# Side-chain choices in a minibinder against ribosomal protein uS9

Target, small ribosomal subunit protein uS9: MKKNNYDYNATGRRKSSSSRVFIKKGNGNISINKKNIDIFFSRKIYCSMITKPLELIKMNNKLDLYITVKGGGTSGQAGAIRHGITRVLIKYDNLFRKDLKKAGFITRDDRKVERKKVGLKKARRSPQFSKR

Starting binder, 94 residues: MTLMEKYRIIADRVKKDAIKIMGGRIDEYNEDLIILQDMLHTVFLYAQSSLSEAEELLNEFKDEFREKLPPKEAKKMVKLMHKFWKDVKELLAQ

A model of the two together, with the target as the first chain:
């Protein structure tokens, strides 16, 4: 158990990037690799991408986040962090899952895609007949 | 169809058009294609509560295209972002 009663953590991944996201009750401070989020990401869009899950559920001023991220480039790191934040928020309060899913933050590995038949079904006439 | 499902139709069309515009440079901008969808999604989410904030974010992304792409492709991508923005506003007005 971490200190402060609200120490939950989760990992996030995007491409070759991975993140670990720790949260506690606080006032909205976000640290990434020991830097403030605005210093770590110079572009506003990356910061907005990361904070939006928190703003959606109105927790952006109620939680402090401690984040480490490694691997990949800036876009992958931002995606990994967003994924990690989504997962840790669900651990913090499972009732957030519905809102996070409705907004599209839970779309891939957390939910099997039923459109596997879109595009192409497997052709059984294989190899020998299609030497063209 | 849910609001998110309708948005995904718009976003998928934008992705297809972006590939056509940057086709000869797809590998050069492959990370940008991945981030395009994440950034468009973020703009859409902000648009649901503040059109001005969402437009500000989208304008930052348009500026990135002007800086990174040859002029003809940048112009086409900026026009594509304008069409995306129009479609999002129409969707949210329903």
């Amino acid at each position: 158990m971490k200190k402060n009663n609200y120490d939950y953590n989760a990992t996030g991944r995007r491409k070759s990037s991975s993140s670990r996201v720790f949260i506690k009750k606080g006032n909205g401070n976000i640290s990434i690799n020991k830097k403030n989020i605005d210093i770590f990401f110079s572009r506003k869009i990356y910061c907005s991408m990361i904070t939006k899950p928190l703003e959606l559920i109105k927790m952006n001023n109620k939680l402090d986040l401690y984040i480490t991220v490694k691997g990949g480039g800036t876009s992958g790191q931002a995606g990994a962090i967003r994924h990690g934040i989504t997962r840790v928020l669900i651990k913090y309060d499972n009732l957030f899952r519905k809102d996070l899913k409705k907004a599209g933050f839970i779309t891939r590995d957390d939910r099997k895609v039923e459109r596997k038949k879109v595009g192409l079904k497997k052709a059984r006439r294989s190899p020998q007949f299609s030497k063209r | 169809m849910t609001l998110m499902e309708k948005y995904r139709i718009i976003a998928d069309r934008v992705k297809k058009d972006a590939i056509k515009i940057m086709g000869g440079r797809i590998d050069e901008y492959n990370e940008d294609l991945i981030i395009l969808q994440d950034m468009l999604h973020t703009v859409f989410l902000y648009a649901q509560s503040s059109l001005s904030e969402a437009e500000e974010l989208l304008n930052e992304f348009k500026d990135e295209f002007r800086e990174k792409l040859p002029p003809k492709e940048a112009k086409k991508m900026v026009k594509l972002m304008h069409k995306f923005w129009k479609d999002v506003k129409e969707l949210l007005a329903q």

The site centers on a target helix carrying K44, I45, Y46, S48, M49, K52 and E55, with R43 just before it. Nearby are a basic group (R14, K15 and R82), a helical stretch with the small residues S75 and G76, and the A103 to F105 segment. Binder helix 2 runs across most of this surface, helix 3 lies against the target's K44 and I45, and helix 1 reaches its G104.

All structures and changes in binding described here are computed, and none is measured in the lab. Each mutant is compared with the parent sequence, meaning the best design up to that point. Substitutions are always in the binder.

## Helix 2 and the neighboring face of helix 3

The first mutant, I34W+S49Y, ranks far worse than the parent sequence. Binder I34 rests against target R14 and K15, while binder S49 only grazes target K52. The mutant cannot be placed reliably on the target, so its contacts are unknown. Crowding by a large aromatic ring is plausible, but either substitution could be responsible.

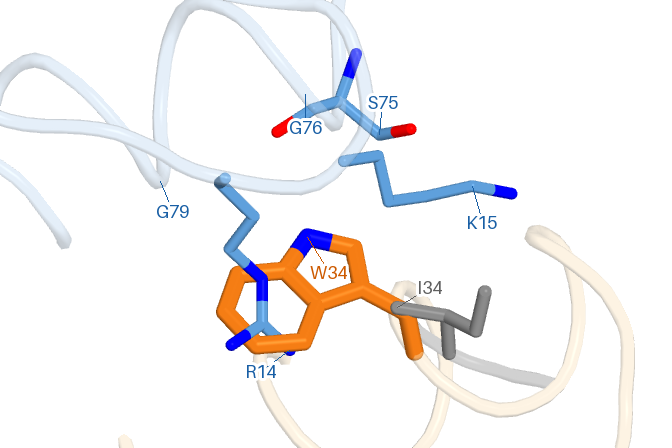
I34W is overlaid on the parent's pose near target R14, K15, S75, G76 and G79, with the old side chain in gray, the new one in orange and target residues in blue. Dashes in these pictures mark polar contacts in a single prediction; some don't hold up in repeat predictions, and the text doesn't count them.

With D38L+E64D, predicted binding is much weaker. Binder D38 forms salt bridges with target R14 and R82, whereas binder E64 hardly reaches target R43. No dependable complex emerges for the mutant. Leucine cannot pair with either arginine, which makes it the likelier culprit, although the two substitutions are not separated.

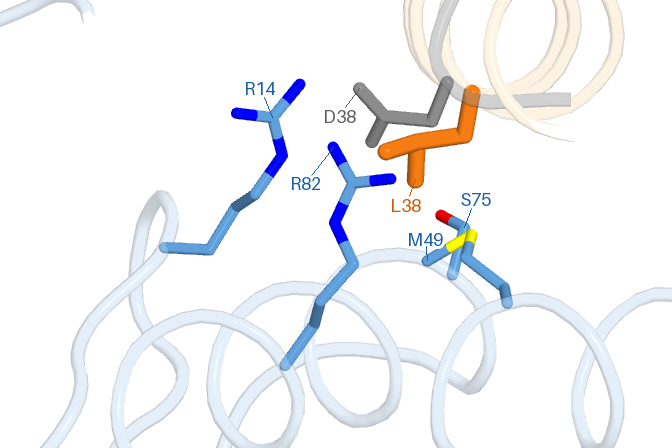
D38L is overlaid on the parent's pose, with target R14, M49, S75 and R82.

L57H+E60Y is disfavored by the calculation. In the parent, binder L57 sits against target K44, I45 and S48, and binder E60 hydrogen bonds to the backbone of K44 and I45. H57 only brushes S48, Y60 makes no lasting contact, and binder T42 also loses its packing against S48. A carboxylate suits the exposed backbone amides at the start of a helix, so the mutant probably gives up a polar anchor along with some nonpolar packing.

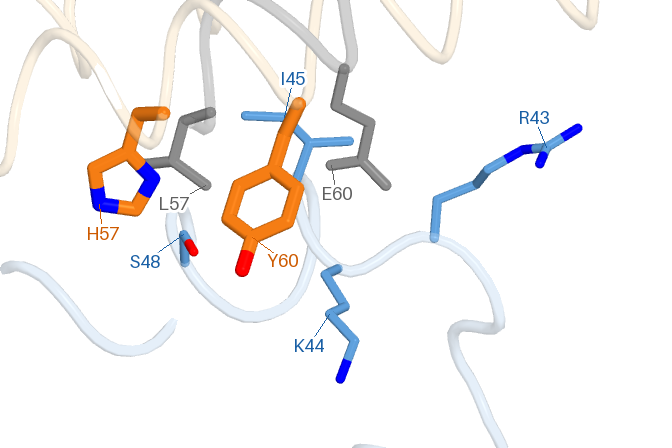
L57H and E60Y are shown with target R43, K44, I45 and S48.

The single substitution H41Q is predicted to be highly damaging. Binder H41 hydrogen bonds to target R82 and the backbone of A103 while lying against G104 and F105. With glutamine, the binding mode becomes uncertain. Glutamine can also donate and accept hydrogen bonds, which suggests that the shape of the ring and the placement of its nitrogens matter here.

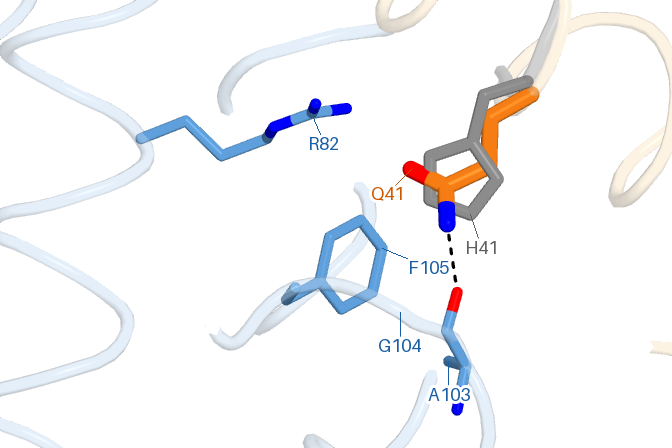
H41Q is shown with target R82, A103, G104 and F105.

E31S+E60Y ranks far below the parent sequence. It replaces the glutamate that hydrogen bonds to target S75 and the one that holds the backbone of target K44 and I45, and it yields no trustworthy placement. Losing polar contacts at two separate parts of the site may be more than the interface can absorb.

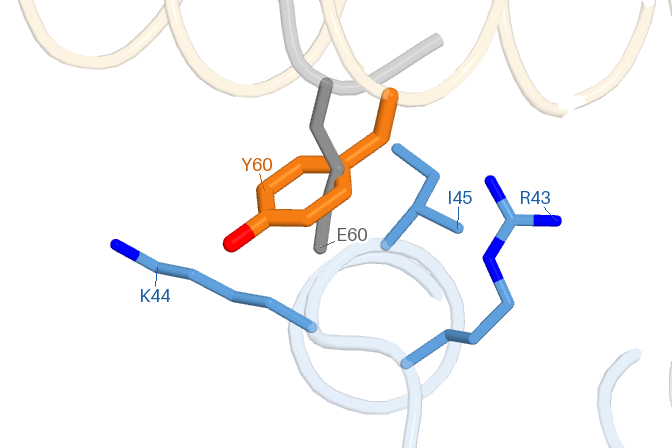
E60Y is shown beside target R43, K44 and I45.

The calculation strongly disfavors D38E+Y46E. Binder D38 pairs with target R14 and R82, and binder Y46 lies along target S48, K52 and E55, hydrogen bonding to the last. The mutant's orientation is too uncertain to show what either glutamate does. This pair alone cannot tell us whether the cost comes from the longer acid, the missing ring or their combination.

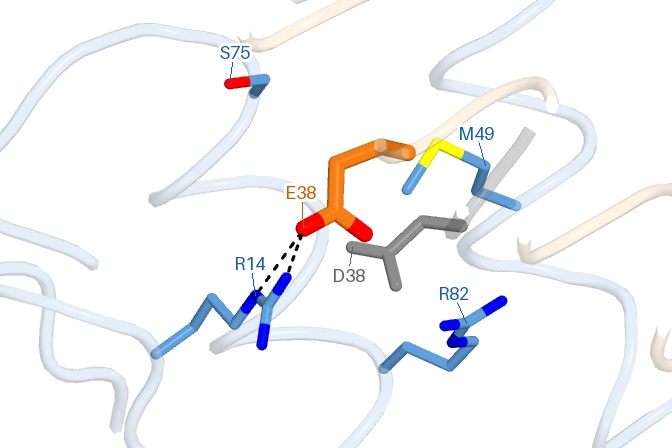
D38E is shown among target R14, M49, S75 and R82.

For E31S+K68E, predicted binding is weaker. The hydrogen bond from binder E31 to target S75 disappears, and the shorter serine only skims target K15. Binder M4 also comes away from target G104. Position 68 has no persistent contact before or after, so lost reach at 31 is the simpler explanation, though the charge reversal could act indirectly.

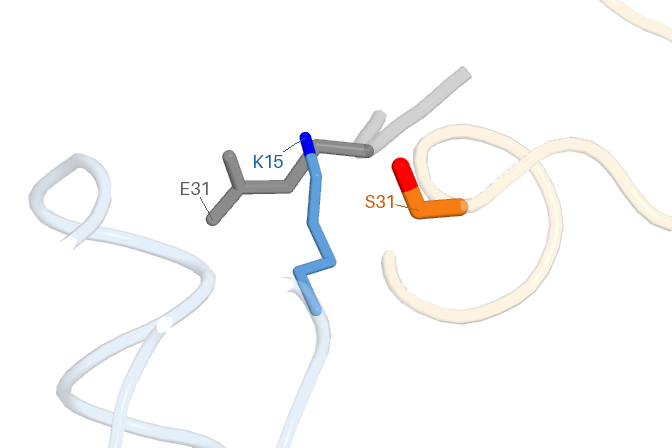
E31S is shown near target K15, with the parent binder overlaid on the mutant's pose.

## Around the target's G104 and K52

H41W ranks much worse than the parent sequence. Tryptophan keeps a ring and an NH donor, but it is far bulkier than histidine and has no acceptor nitrogen. It probably cannot reproduce the link between target R82 and the A103 backbone, although there is no reliable complex in which to check.

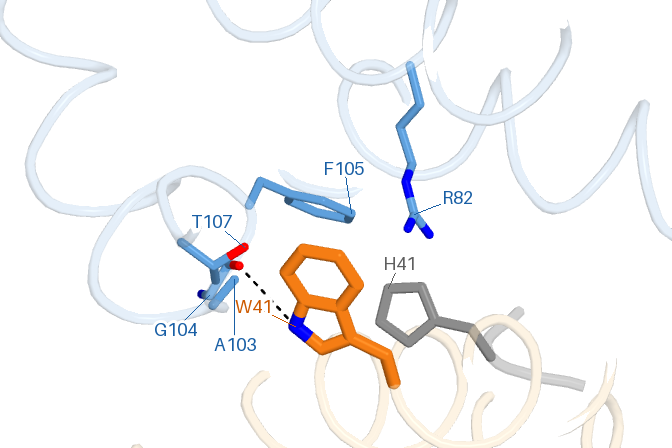
H41W is shown with target R82, A103, G104, F105 and T107.

R8L, in helix 1, is predicted to be damaging. Binder R8 only just reaches target G104 and T107, and leucine has no stable partner. Nearby, binder M4 leaves target G104, binder L45 leaves target A103, and binder H41 loses its hydrogen bond to target R82. New packing of binder D38 against R82 and a hydrogen bond from binder E64 to target Y46 do not compensate. The arginine may help seat this edge of the interface despite making little contact itself.

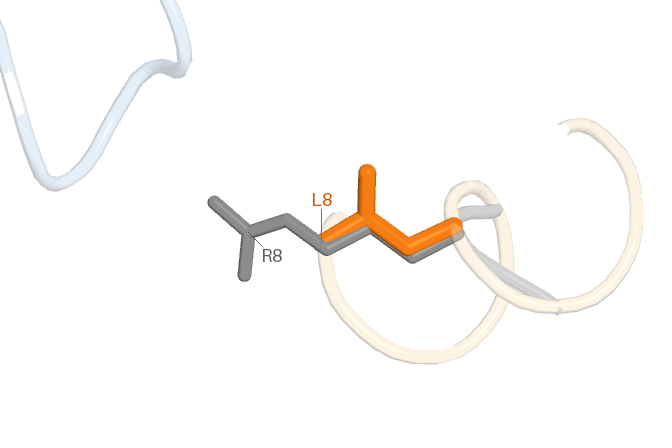
R8L is shown with the parent binder overlaid on the mutant's pose and no target residue close enough to draw.

D17E+Y46E ranks about level with the parent sequence. Binder position 17 has no regular contact in either form. At 46, glutamate trades the tyrosine's contacts with target S48 and E55 for a salt bridge to target K52, while sitting near the like charge of E55. Binder E53 gains a salt bridge to target K44, binder E64 hydrogen bonds to target Y46, and binder L45 loses target A103. The gains and losses appear to cancel, and the pair is not kept.

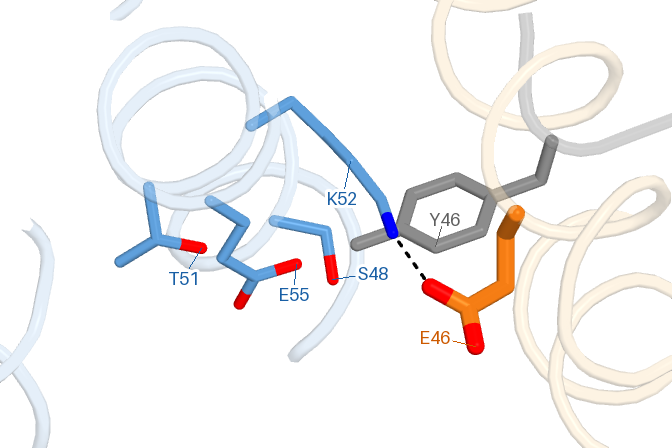
Y46E from the double mutant is shown with target S48, T51, K52 and E55.

H41Y makes predicted binding far weaker. As with glutamine and tryptophan, no convincing bound arrangement is found. Neither a polar amide nor a larger aromatic replaces histidine, so the likely requirement is a compact ring that can hydrogen bond to both target R82 and the A103 backbone.

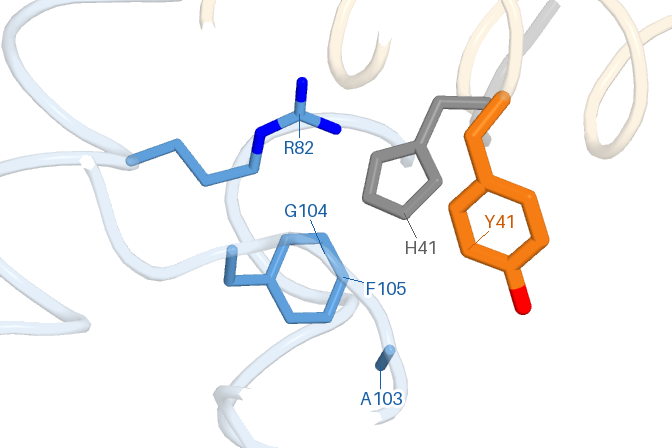
H41Y is shown beside target R82, A103, G104 and F105.

Y46E alone is predicted to be tolerated, with essentially no change in rank. The binder shifts on the target, and E46 again pairs with target K52 close to E55. The links from binder E53 to target K44 and from binder E64 to target Y46 also recur. The large loss with D38E+Y46E therefore seems to involve D38E, by itself or in that combination. The starting design remains the parent sequence.

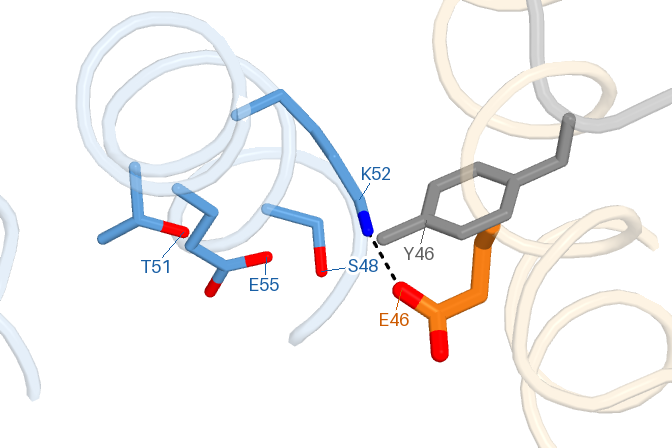
The single substitution Y46E is shown with target S48, T51, K52 and E55.

## Along the target's R43 to M49 stretch

E53Y is strongly favored by the calculation. Binder E53 has no consistent target contact in the parent, whereas tyrosine lies against target K44 and hydrogen bonds to target S48. Binder E60 also gains packing against target R43. The benefit plausibly comes from a ring that covers the lysine's aliphatic stem while carrying a hydroxyl out to the serine. This mutant becomes the parent sequence.

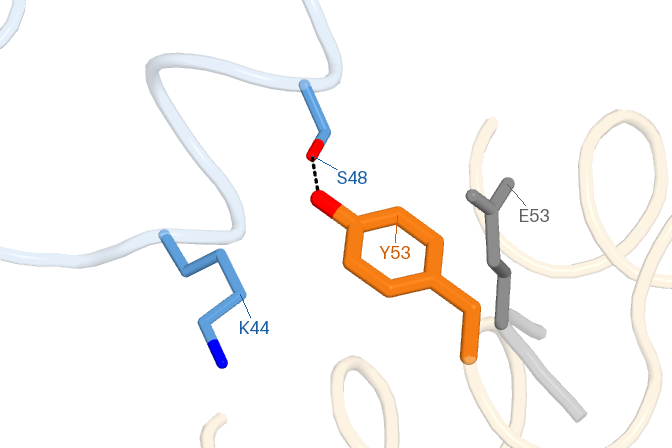
E53Y is shown with target K44 and S48.

On that background, T42W+E60I ranks far worse. Binder T42 nestles among target I45, S48 and M49 and hydrogen bonds to R82, while binder E60 holds the backbone of target K44 and I45. The mutant has no well-defined position on the target. Tryptophan may be too large for such a central spot, and the isoleucine side chain cannot hydrogen bond, so either could explain the loss.

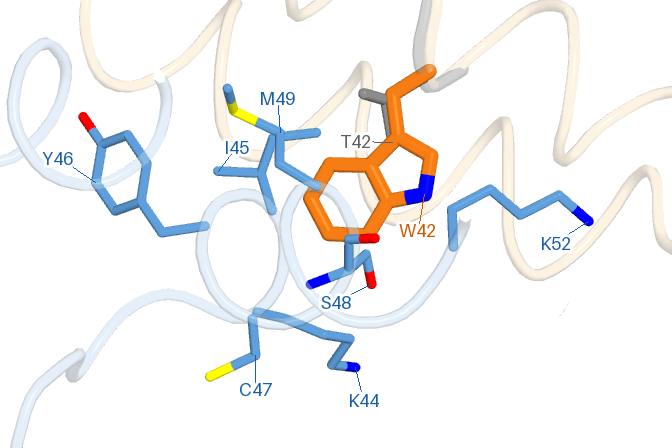
T42W is overlaid on the parent's pose, with target K44 through M49 and K52.

E67R leaves predicted binding about the same and is not carried forward. A salt bridge from binder E67 to target R43 gives way to two positive charges close together. Those contacts would suggest a penalty, so they do not explain the result.

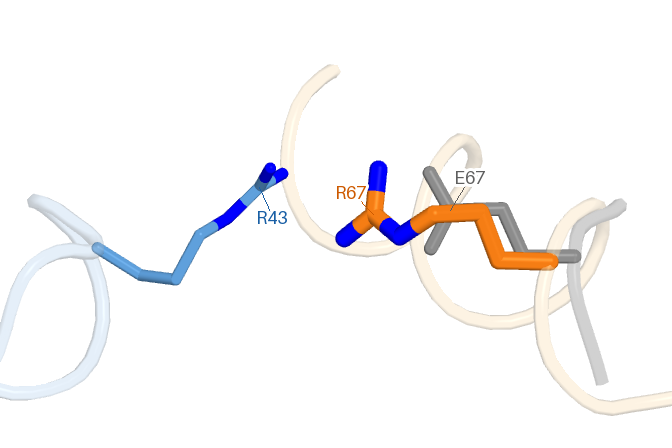
E67R is shown next to target R43.

## Around the target's R14 and S75

The calculation is roughly indifferent to I35S. Binder I35 touches target S75 and G76, and serine replaces that packing with a hydrogen bond to S75. Elsewhere, binder M4 moves from target G104 to A103, binder Y46 gains a hydrogen bond to the backbone of target S48, and binder E60 loses target R43. This looks like an even exchange, and the parent sequence keeps I35.

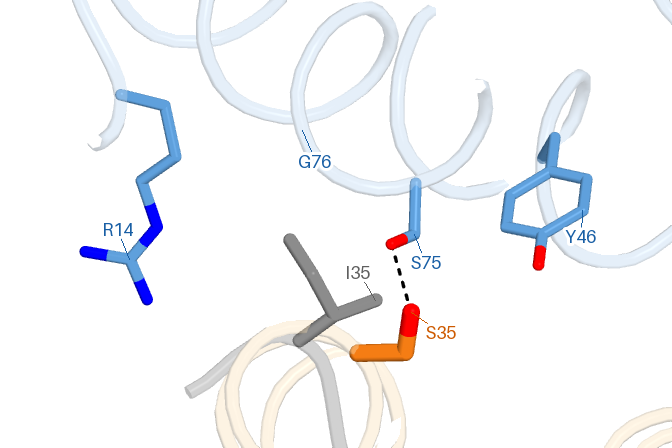
I35S is shown with target R14, Y46, S75 and G76.

With D38E+E64I, predicted binding is much stronger, and both substitutions are kept. Binder D38 has salt bridges to target R14 and R82; E38 retains the one to R14 and lies against both arginines. I64 preserves packing against target R43 but drops the hydrogen bond to target Y46. Target K15 gains a backbone hydrogen bond from binder E31, plus packing and a salt bridge from binder D32. In exchange, binder I34, M39 and Y53 lose their packing against target K15, Y46 and K44, respectively.

The longer acid may let helix 2 settle differently against the target's R14 and K15, while isoleucine suits the nonpolar stem of R43. Neither substitution can take the credit alone. D38E also appears in a strongly disfavored mutant, alongside Y46E and without Y53 or I64, so its effect probably depends on its surroundings.

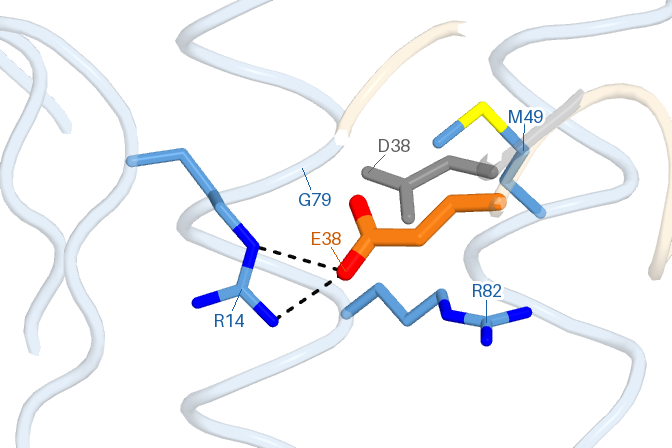
D38E is shown with target R14, M49, G79 and R82.

## The interface as a whole

The best design overall is E53Y+D38E+E64I, which ranks far better than the start and has a confidently predicted interface.

Its sequence: MTLMEKYRIIADRVKKDAIKIMGGRIDEYNEDLIILQEMLHTVFLYAQSSLSYAEELLNEFKDIFREKLPPKEAKKMVKLMHKFWKDVKELLAQ

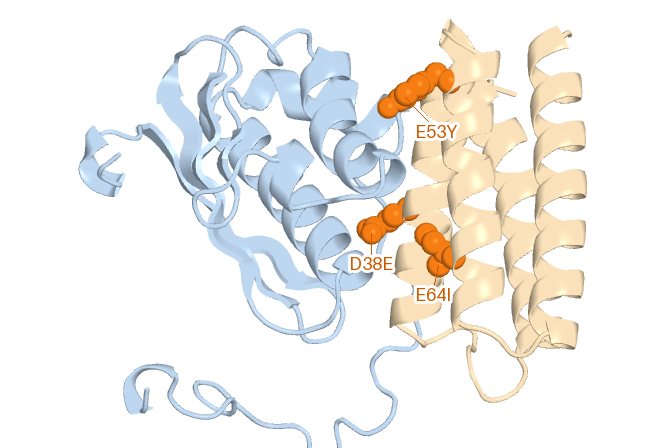
The whole complex is shown with the target in pale blue, the binder in pale orange and the side chains that differ from the start as orange spheres.

On binder helix 2, the predictions favor histidine at 41, linking target R82 to the A103 to F105 segment. They favor an acid at 38 facing target R14 and R82, with glutamate ranking best in the company of Y53 and I64. The top design also has acids at 31 and 32 for target K15, isoleucine at 34 and a compact threonine at 42. There is more latitude at 35, which accepts isoleucine or serine, and at 46, which accepts tyrosine or glutamate in the starting background.

On helix 3, the clearest predicted gain from a single substitution is tyrosine at 53, within reach of target S48. The favored arrangement around it has leucine at 57 against target K44 and I45, glutamate at 60 on their backbone, and isoleucine at 64 against target R43. The salt bridge from binder position 67 appears dispensable.

The predictions argue against glutamine, tryptophan or tyrosine at binder position 41, and against leucine in place of R8 on helix 1. With less certainty, because the evidence comes from double mutants, they also discourage tryptophan at 34 or 42, histidine at 57, and removing the acids at 31, 38 or 60.